Researcher: The target is an iron-sulfur cluster biosynthesis protein from Actinoalloteichus: MLAVTDAAAEAINDLRNAEGQPDTSGLRFDVDSENEEGAALAVSLCSEPDQEDQVVGSGPGARVFLSPGAVDYLRDKVLDVQPDEDGEMAFALLDQQT

The starting nanobody, numbered sequentially along its chain: QVQLQESGGGLEQPGGSLRLSCATSGVTGGIEELGWYRQAPGKQRELVATFVGGRFKFYADFVEGRFTISRDNAKNTVYLQMNGLRPEDTAVYYCHAEVFDSDEGLDYGYWGQGTQVTVSS

Predicted structure:
Amino acid sequence: MLAVTDAAAEAINDLRNAEGQPDTSGLRFDVDSENEEGAALAVSLCSEPDQEDQVVGSGPGARVFLSPGAVDYLRDKVLDVQPDEDGEMAFALLDQQT
Amino acid sequence: QVQLQESGGGLEQPGGSLRLSCATSGVTGGIEELGWYRQAPGKQRELVATFVGGRFKFYADFVEGRFTISRDNAKNTVYLQMNGLRPEDTAVYYCHAEVFDSDEGLDYGYWGQGTQVTVSS
């Protein structure tokens, strides 16, 4: 299962509030895995999950929506926030430490 | 009509740098995602770096701090600064935008034509 750090949860809340999105909004990951050449990860801010999405996180808190392919693709990842070379905070995927 | 035009691709050596630009025009609705994807021969397009909700950055794990996305709202342009290039970065790089059309209540995805980045070994 994708893990979400407290820092990433806070950043998702900040994103939702800054964009004026409803409380149902979350960061959505989509993976199109219909063929085997590789996984096509995509990310967006969505006002609500798709019907088949798995939702990670609590109700009014930070929400992450995972398409069925994204559930599998991200099962050993952590969503975190790190500064980039410009010093601006960015979402990042890291490996879980079991 | 929304149009995306990429530029800045080229041939580089490992460890080299390139800066990609994507000029956007015709956007009348809200931008929900604006950034860069790439496609190597025989592979699916994959996310490289993008702005989510217009200003929050997301980087794919393989970027490993080597690329930086930025934007100039006055020029309606998003940039990808690529440093530490590797042969694995060889691909066509596409600009992508997800735009909400409030008149129709629908999201629309738009792609540029792509710019080739080649990193020789």

Modeller: All structures and binding outcomes here are predictions, with no measurements behind them.

Researcher: What does Arg55Gly do? This CDR2 arginine has no steady contact with the target.

Modeller: Predicted binding is essentially unchanged. Glycine makes no lasting contact either, so there is probably little to lose here. The starting design remains the running best.

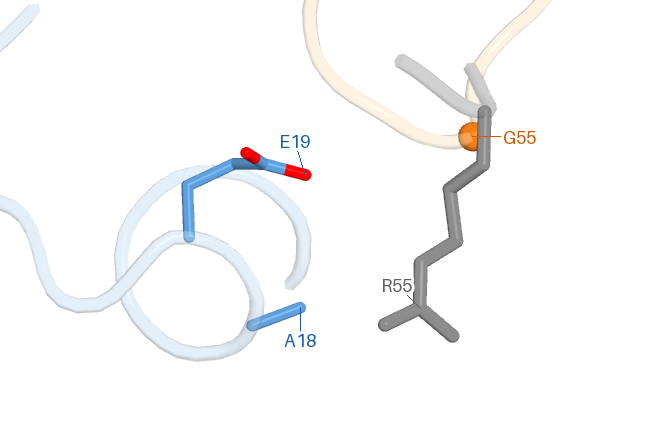
Arg55Gly near target Ala18 and Glu19, with the old side chain gray, the new one orange and target residues blue. Only one of the repeated predictions is pictured each time, with dashes for its possible hydrogen bonds; the text follows the consensus of the predictions, so the two can differ.

Researcher: What about Glu33Tyr, Thr50Ser and Tyr59Asp together? Glu33 and Thr50 graze target Val43. Tyr59 lies against target Asp84 and Ala90, hydrogen-bonds to Asp84 and pairs backbones with Phe91.

Modeller: That is a large predicted loss, with no reliable binding pose. An aspartate beside target Asp84 could be repelled, though any of the mutations may contribute.

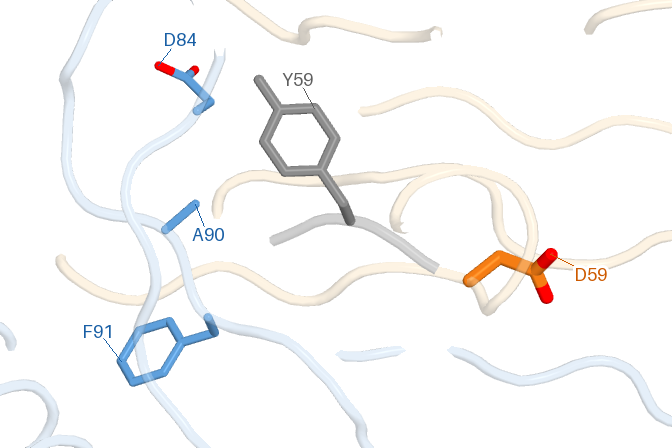
Tyr59Asp laid onto the earlier pose, with target Asp84, Ala90 and Phe91.

Researcher: And Gly53Lys with Phe58Leu? Gly53 skims target Leu15, Glu19 and Leu45, while Phe58 sits among Phe29, Leu41, Val43, Phe91 and Leu93.

Modeller: The pair is expected to hurt. Lys53 reaches target Glu19 and Leu45. Leu58 gains Ala92 but loses Phe29, Leu41 and Leu93. Leucine may underfill this hydrophobic patch, but its effect is not isolated.

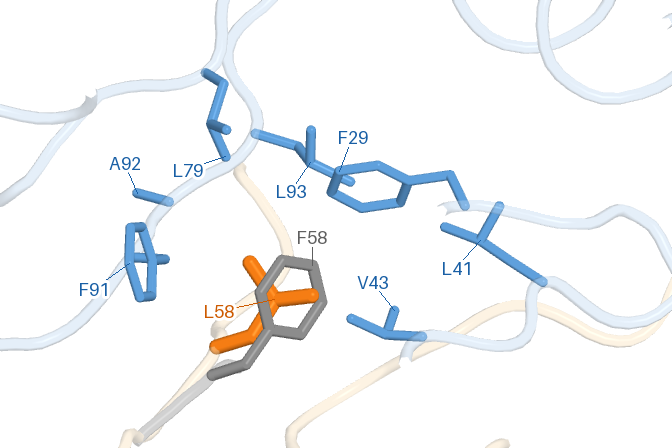
Phe58Leu with target Phe29, Leu41, Val43, Phe91 and Leu93.

Researcher: Suppose that lightly contacting glycine changes alone, as Gly53Asn?

Modeller: The modelled interaction gets stronger, making this the running best. Asn53 hydrogen-bonds to the backbone of target Leu45, which glycine has no side chain to do. Binder Tyr59 also extends its backbone pairing to target Leu93. Both may help.

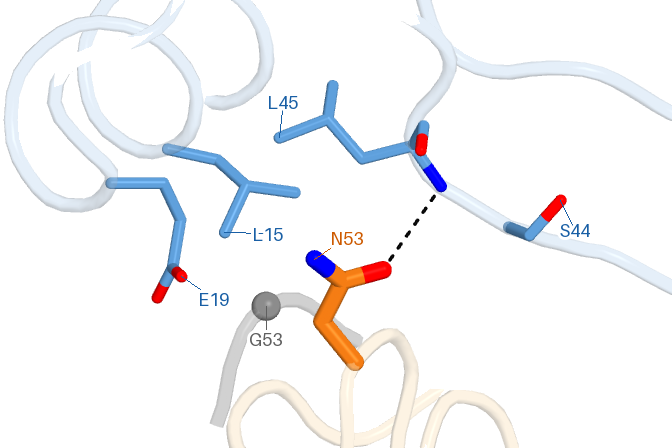
Gly53Asn with target Leu15, Glu19, Ser44 and Leu45.

Researcher: How does Val52Ile fare on top of that? Val52 rests against target Val43 and Ser44.

Modeller: It scores above the running best and is carried forward. Isoleucine keeps those neighbours and reaches target Leu27, so its extra carbon probably fills hydrophobic space. The predicted gain comes despite Asn53 losing its hydrogen bond.

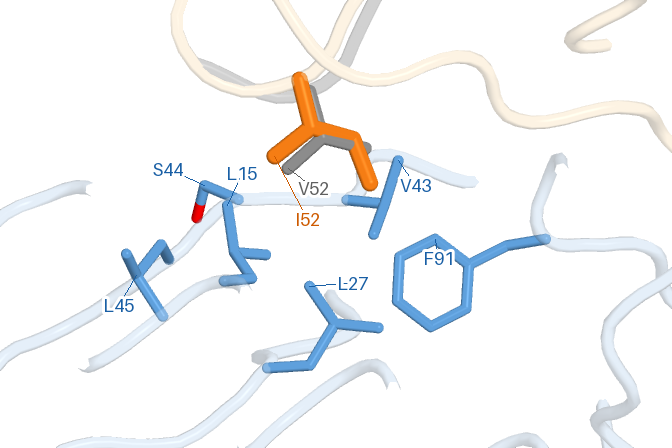
Val52Ile with target Leu27, Val43 and Ser44.

Researcher: What of Arg55Ile with Phe58Leu? Arg55 now forms a salt bridge with target Glu19, and Phe58 touches Phe29, Val43, Phe91 and Leu93.

Modeller: They are predicted to weaken binding greatly. Ile55 only brushes target Glu19, and Leu58 gains Ala92 while losing Phe29 and Val43. The missing charge pair and the missing ring are both plausible causes.

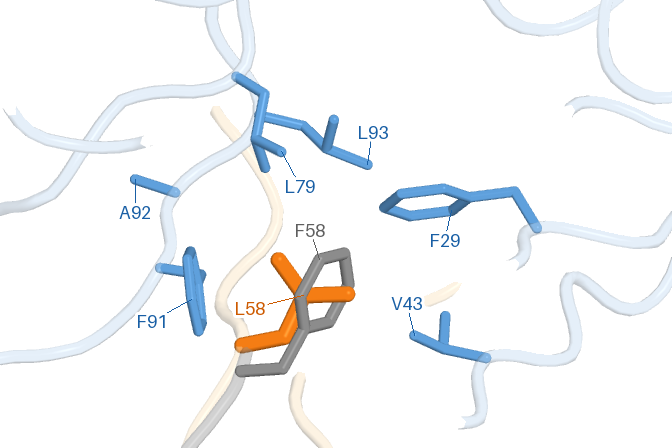
Phe58Leu with target Phe29, Val43, Phe91, Ala92 and Leu93.

Researcher: Take Phe58Glu with Tyr59His. Phe58 occupies that hydrophobic patch, while Tyr59 bonds to target Asp84 and the backbones of Phe91 and Leu93.

Modeller: The variant scores far below the running best and has no dependable pose. Burying a carboxylate among nonpolar side chains is probably costly, and the shorter histidine may miss target Asp84.

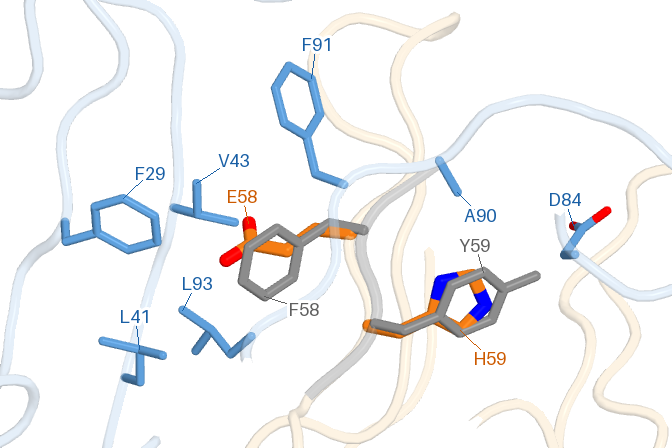
Phe58Glu and Tyr59His laid onto the earlier pose, with target Phe29, Val43, Asp84, Phe91 and Leu93.

Researcher: What happens with Asn53Phe and Arg55Gly? Asn53 lightly touches target Glu19 and Leu45, and Arg55 pairs with Glu19.

Modeller: The modelled interaction gets much weaker. Phe53 meets target Glu19, Gln21 and Leu45, while Gly55 makes no steady contact. The ring may suit this partly polar spot poorly. Also, unlike in the opening round, removing Arg55 now costs a salt bridge.

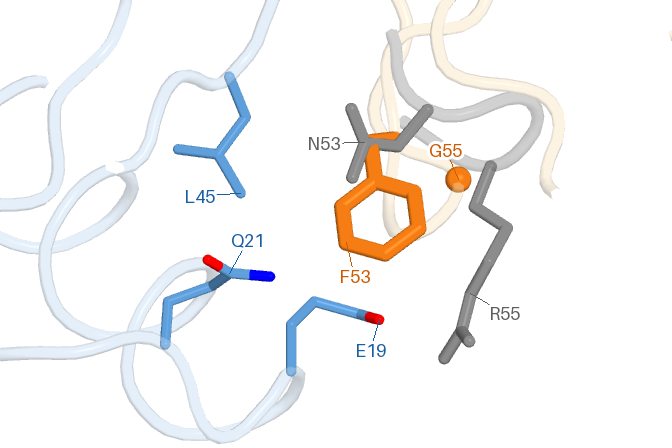
Asn53Phe and Arg55Gly with target Glu19, Gln21 and Leu45.

Researcher: And Asn53Glu alone, at that same spot beside target Glu19 and Leu45?

Modeller: It scores about level, so the running best stays. Glu53 lies more fully against both residues but brings its negative charge close to target Glu19. Packing and repulsion may cancel.

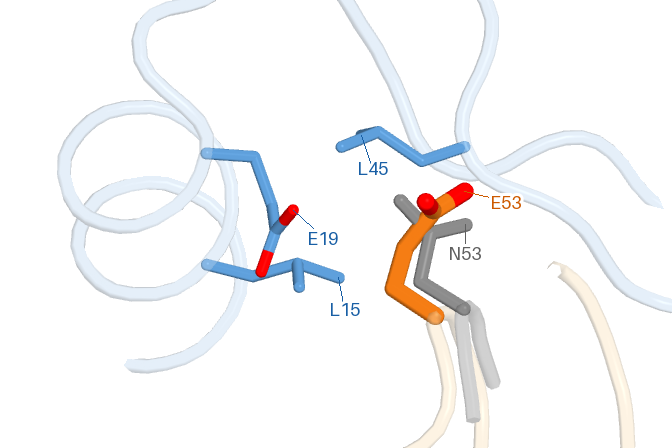
Asn53Glu with target Leu15, Glu19 and Leu45.

Researcher: What if Asn53Glu comes with Glu33Thr and Phe56Met? Glu33, in CDR1, has no steady contact, and Phe56 leans on target Leu15 and Glu19.

Modeller: That is a predicted gain, and all three are kept. Thr33 meets target Ser44, and Glu53 sits as it did alone. Met56 retains Leu15 and reaches Val81, Met89, Ala90 and Phe91. Its flexible chain may enter a hydrophobic recess that the ring misses, though the credit could be shared.

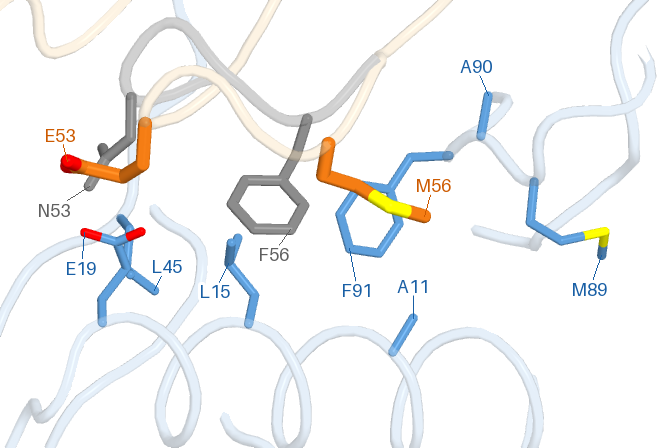
Phe56Met and Asn53Glu with target Leu15, Glu19, Leu45, Met89, Ala90 and Phe91.

Researcher: Does Glu98Leu matter? Glu98, in CDR3, has no lasting contact with the target.

Modeller: Predicted binding hardly moves, and the mutation is left behind. Leu98 also stays clear of the target, which likely explains the indifference.

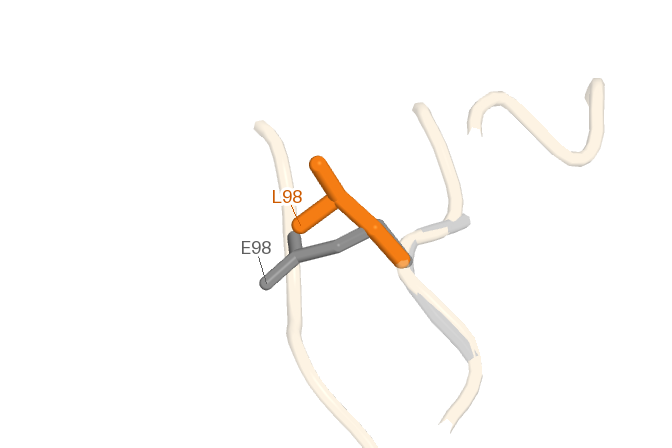
Glu98Leu, with no target residue close enough to draw.

Researcher: How about Thr33Ser, Glu53Pro and Met56Tyr? Thr33 touches target Ser44, Glu53 touches Glu19 and Leu45, and Met56 occupies the recess.

Modeller: Together they are expected to hurt badly. Ser33 just grazes target Val43, while Pro53 retains Glu19 and Leu45. Tyr56 contacts Ala11, Leu15 and Phe91 but loses Val81, Met89 and Ala90. A poorly fitting ring or a proline-constrained loop could be responsible.

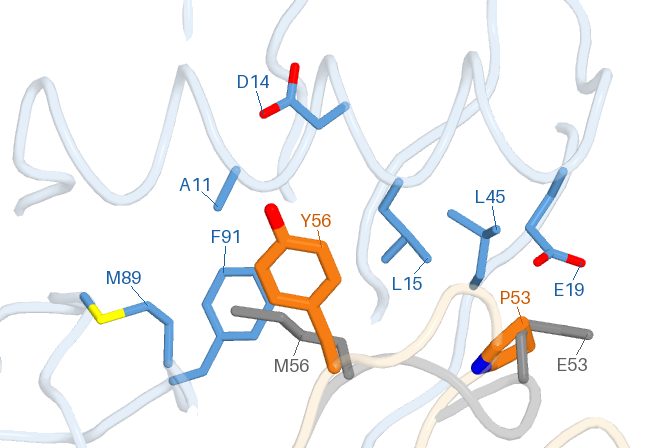
Met56Tyr and Glu53Pro with target Ala11, Leu15, Glu19, Leu45, Met89 and Phe91.

Researcher: And Tyr59Leu by itself? The tyrosine still contacts target Asp84 and Ala90 and pairs backbones with Phe91 and Leu93.

Modeller: It is predicted to weaken binding. Leu59 keeps target Ala90 and the Phe91 backbone bond, but loses Asp84 and the Leu93 pairing. This suggests that tyrosine's reach and hydroxyl matter beyond simple hydrophobic bulk.

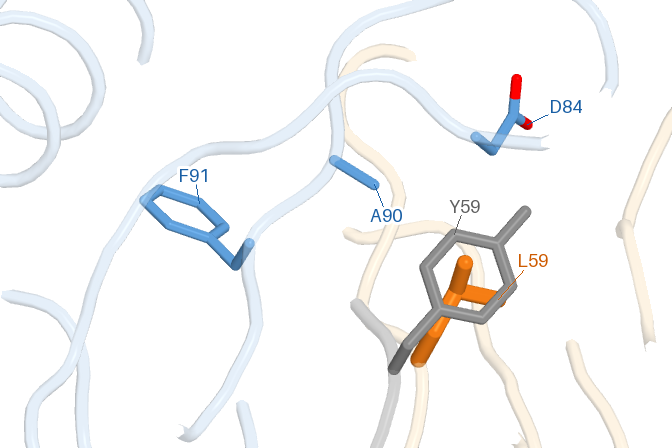
Tyr59Leu with target Asp84, Ala90 and Phe91.

Researcher: Consider Arg55Ser with Phe58Tyr. Arg55 lies along target Leu15 and Ala18 and bridges to Glu19. Phe58 contacts Phe29, Leu41, Val43, Phe91 and Leu93.

Modeller: The pair scores below the running best. Ser55 offers only a hydrogen bond to target Glu19, and Tyr58 loses Phe29. Serine's short reach or a hydroxyl in nonpolar surroundings may account for it.

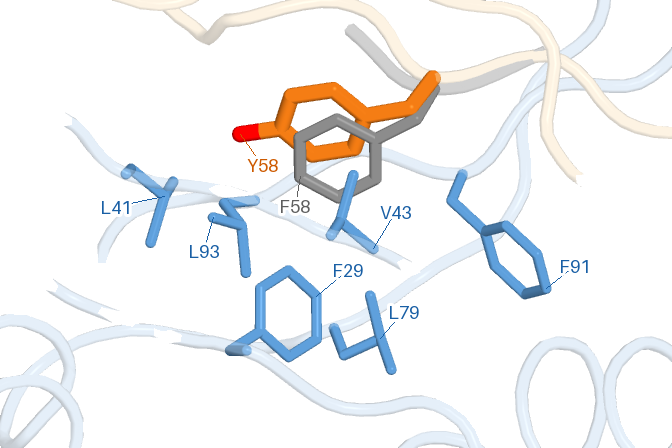
Phe58Tyr with target Phe29, Leu41, Val43, Phe91 and Leu93.

Researcher: What about Gly54Leu in CDR2 with Asp107Ser in CDR3? Neither original residue steadily touches the target.

Modeller: They are predicted to strengthen binding, and both join the running best. Neither new residue makes steady contact, although binder Ile52 gains target Leu15. The contacts do not really explain this result.

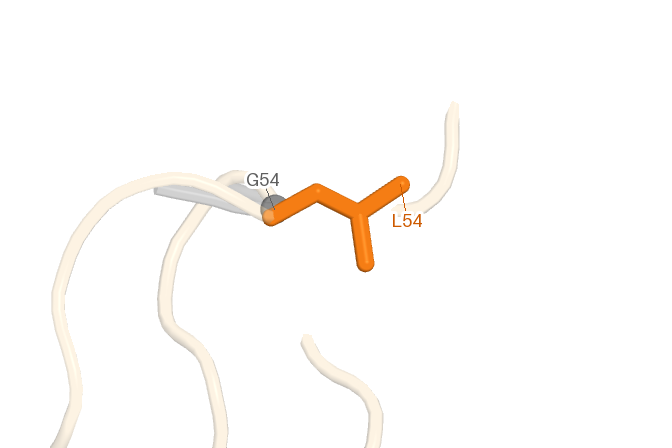
Gly54Leu, with no target residue close enough to draw.

Researcher: And Glu53Ala? Glu53 rests against target Leu45 and the like-charged Glu19.

Modeller: That is a predicted loss. Alanine removes the like-charge pairing and still touches target Glu19, but no longer reaches Leu45. That packing seems worth more than relief from repulsion.

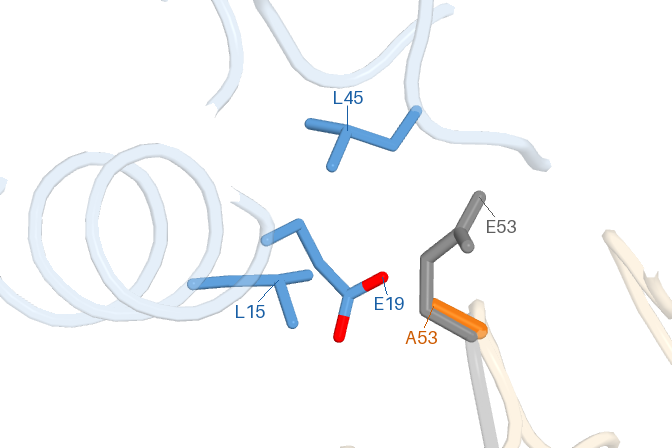
Glu53Ala with target Leu15, Glu19 and Leu45.

Researcher: What do Met56Tyr, Phe58Ile and Tyr59Arg do together? Met56 fills the recess, Phe58 covers its hydrophobic patch, and Tyr59 bonds to target Asp84.

Modeller: The modelled interaction gets far weaker, and the pose shifts. Tyr56 touches only target Leu15 and Glu19, and Ile58 loses Val43. Arg59 keeps the backbone pairing but trades Asp84 and Ala90 for Ala92 and a hydrogen bond to Gln82. Disturbing these neighbouring anchors at once probably unseats the loop.

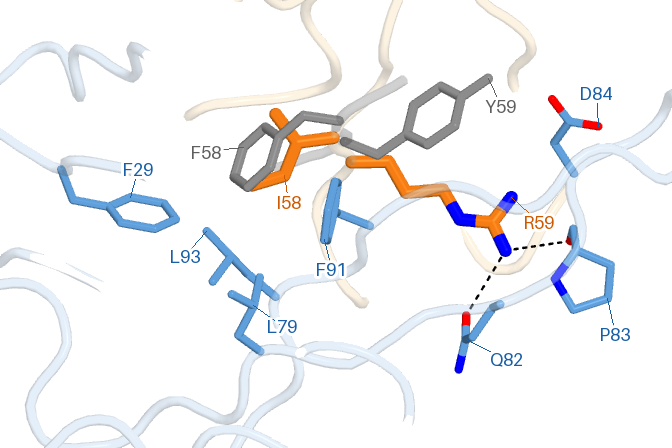
Tyr59Arg and Phe58Ile with target Phe29, Gln82, Asp84, Phe91 and Leu93.

Researcher: Which design is best overall, and what does this target want?

Modeller: The best carries Glu33Thr, Val52Ile, Gly53Glu, Gly54Leu, Phe56Met and Asp107Ser. It scores far above the start, with a confidently predicted interface: QVQLQESGGGLEQPGGSLRLSCATSGVTGGIETLGWYRQAPGKQRELVATFIELRMKFYADFVEGRFTISRDNAKNTVYLQMNGLRPEDTAVYYCHAEVFDSDEGLSYGYWGQGTQVTVSS

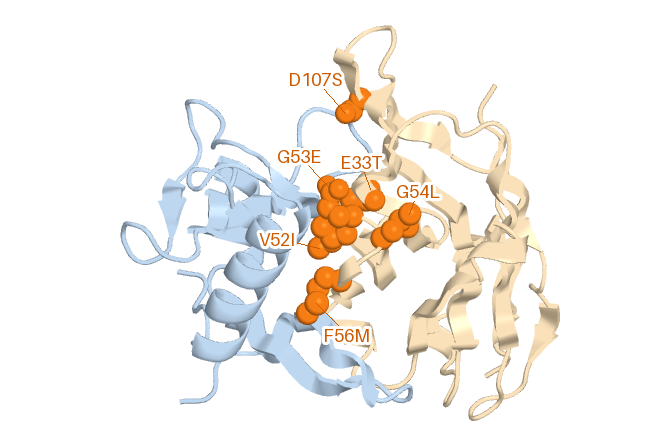
The final complex, target pale blue and binder pale orange, with side chains that differ from the start as orange spheres.

Modeller: The predictions favor an interface carried by CDR2, whose backbone pairs with the target strand at Phe91 and Leu93. Hydrophobic side chains cover the adjoining surface: Ile52 against target Leu27 and Val43, flexible Met56 by Val81 and Met89, and Phe58 between Phe29 and Leu93.

Around them, the acidic target residues meet complementary partners. Binder Arg55 pairs with Glu19, Tyr59 hydrogen-bonds to Asp84, and Lys57, which no round varies, bridges to Asp84, Asp86 and Glu88. Position 53 does best with asparagine or glutamate, polar residues long enough to reach target Leu45.

The predictions argue against replacing Tyr59 or trimming Glu53 to alanine. They also disfavor smaller or more polar residues at 58, tyrosine at 56 and losing the Arg55 salt bridge, though that evidence comes only from combined mutations.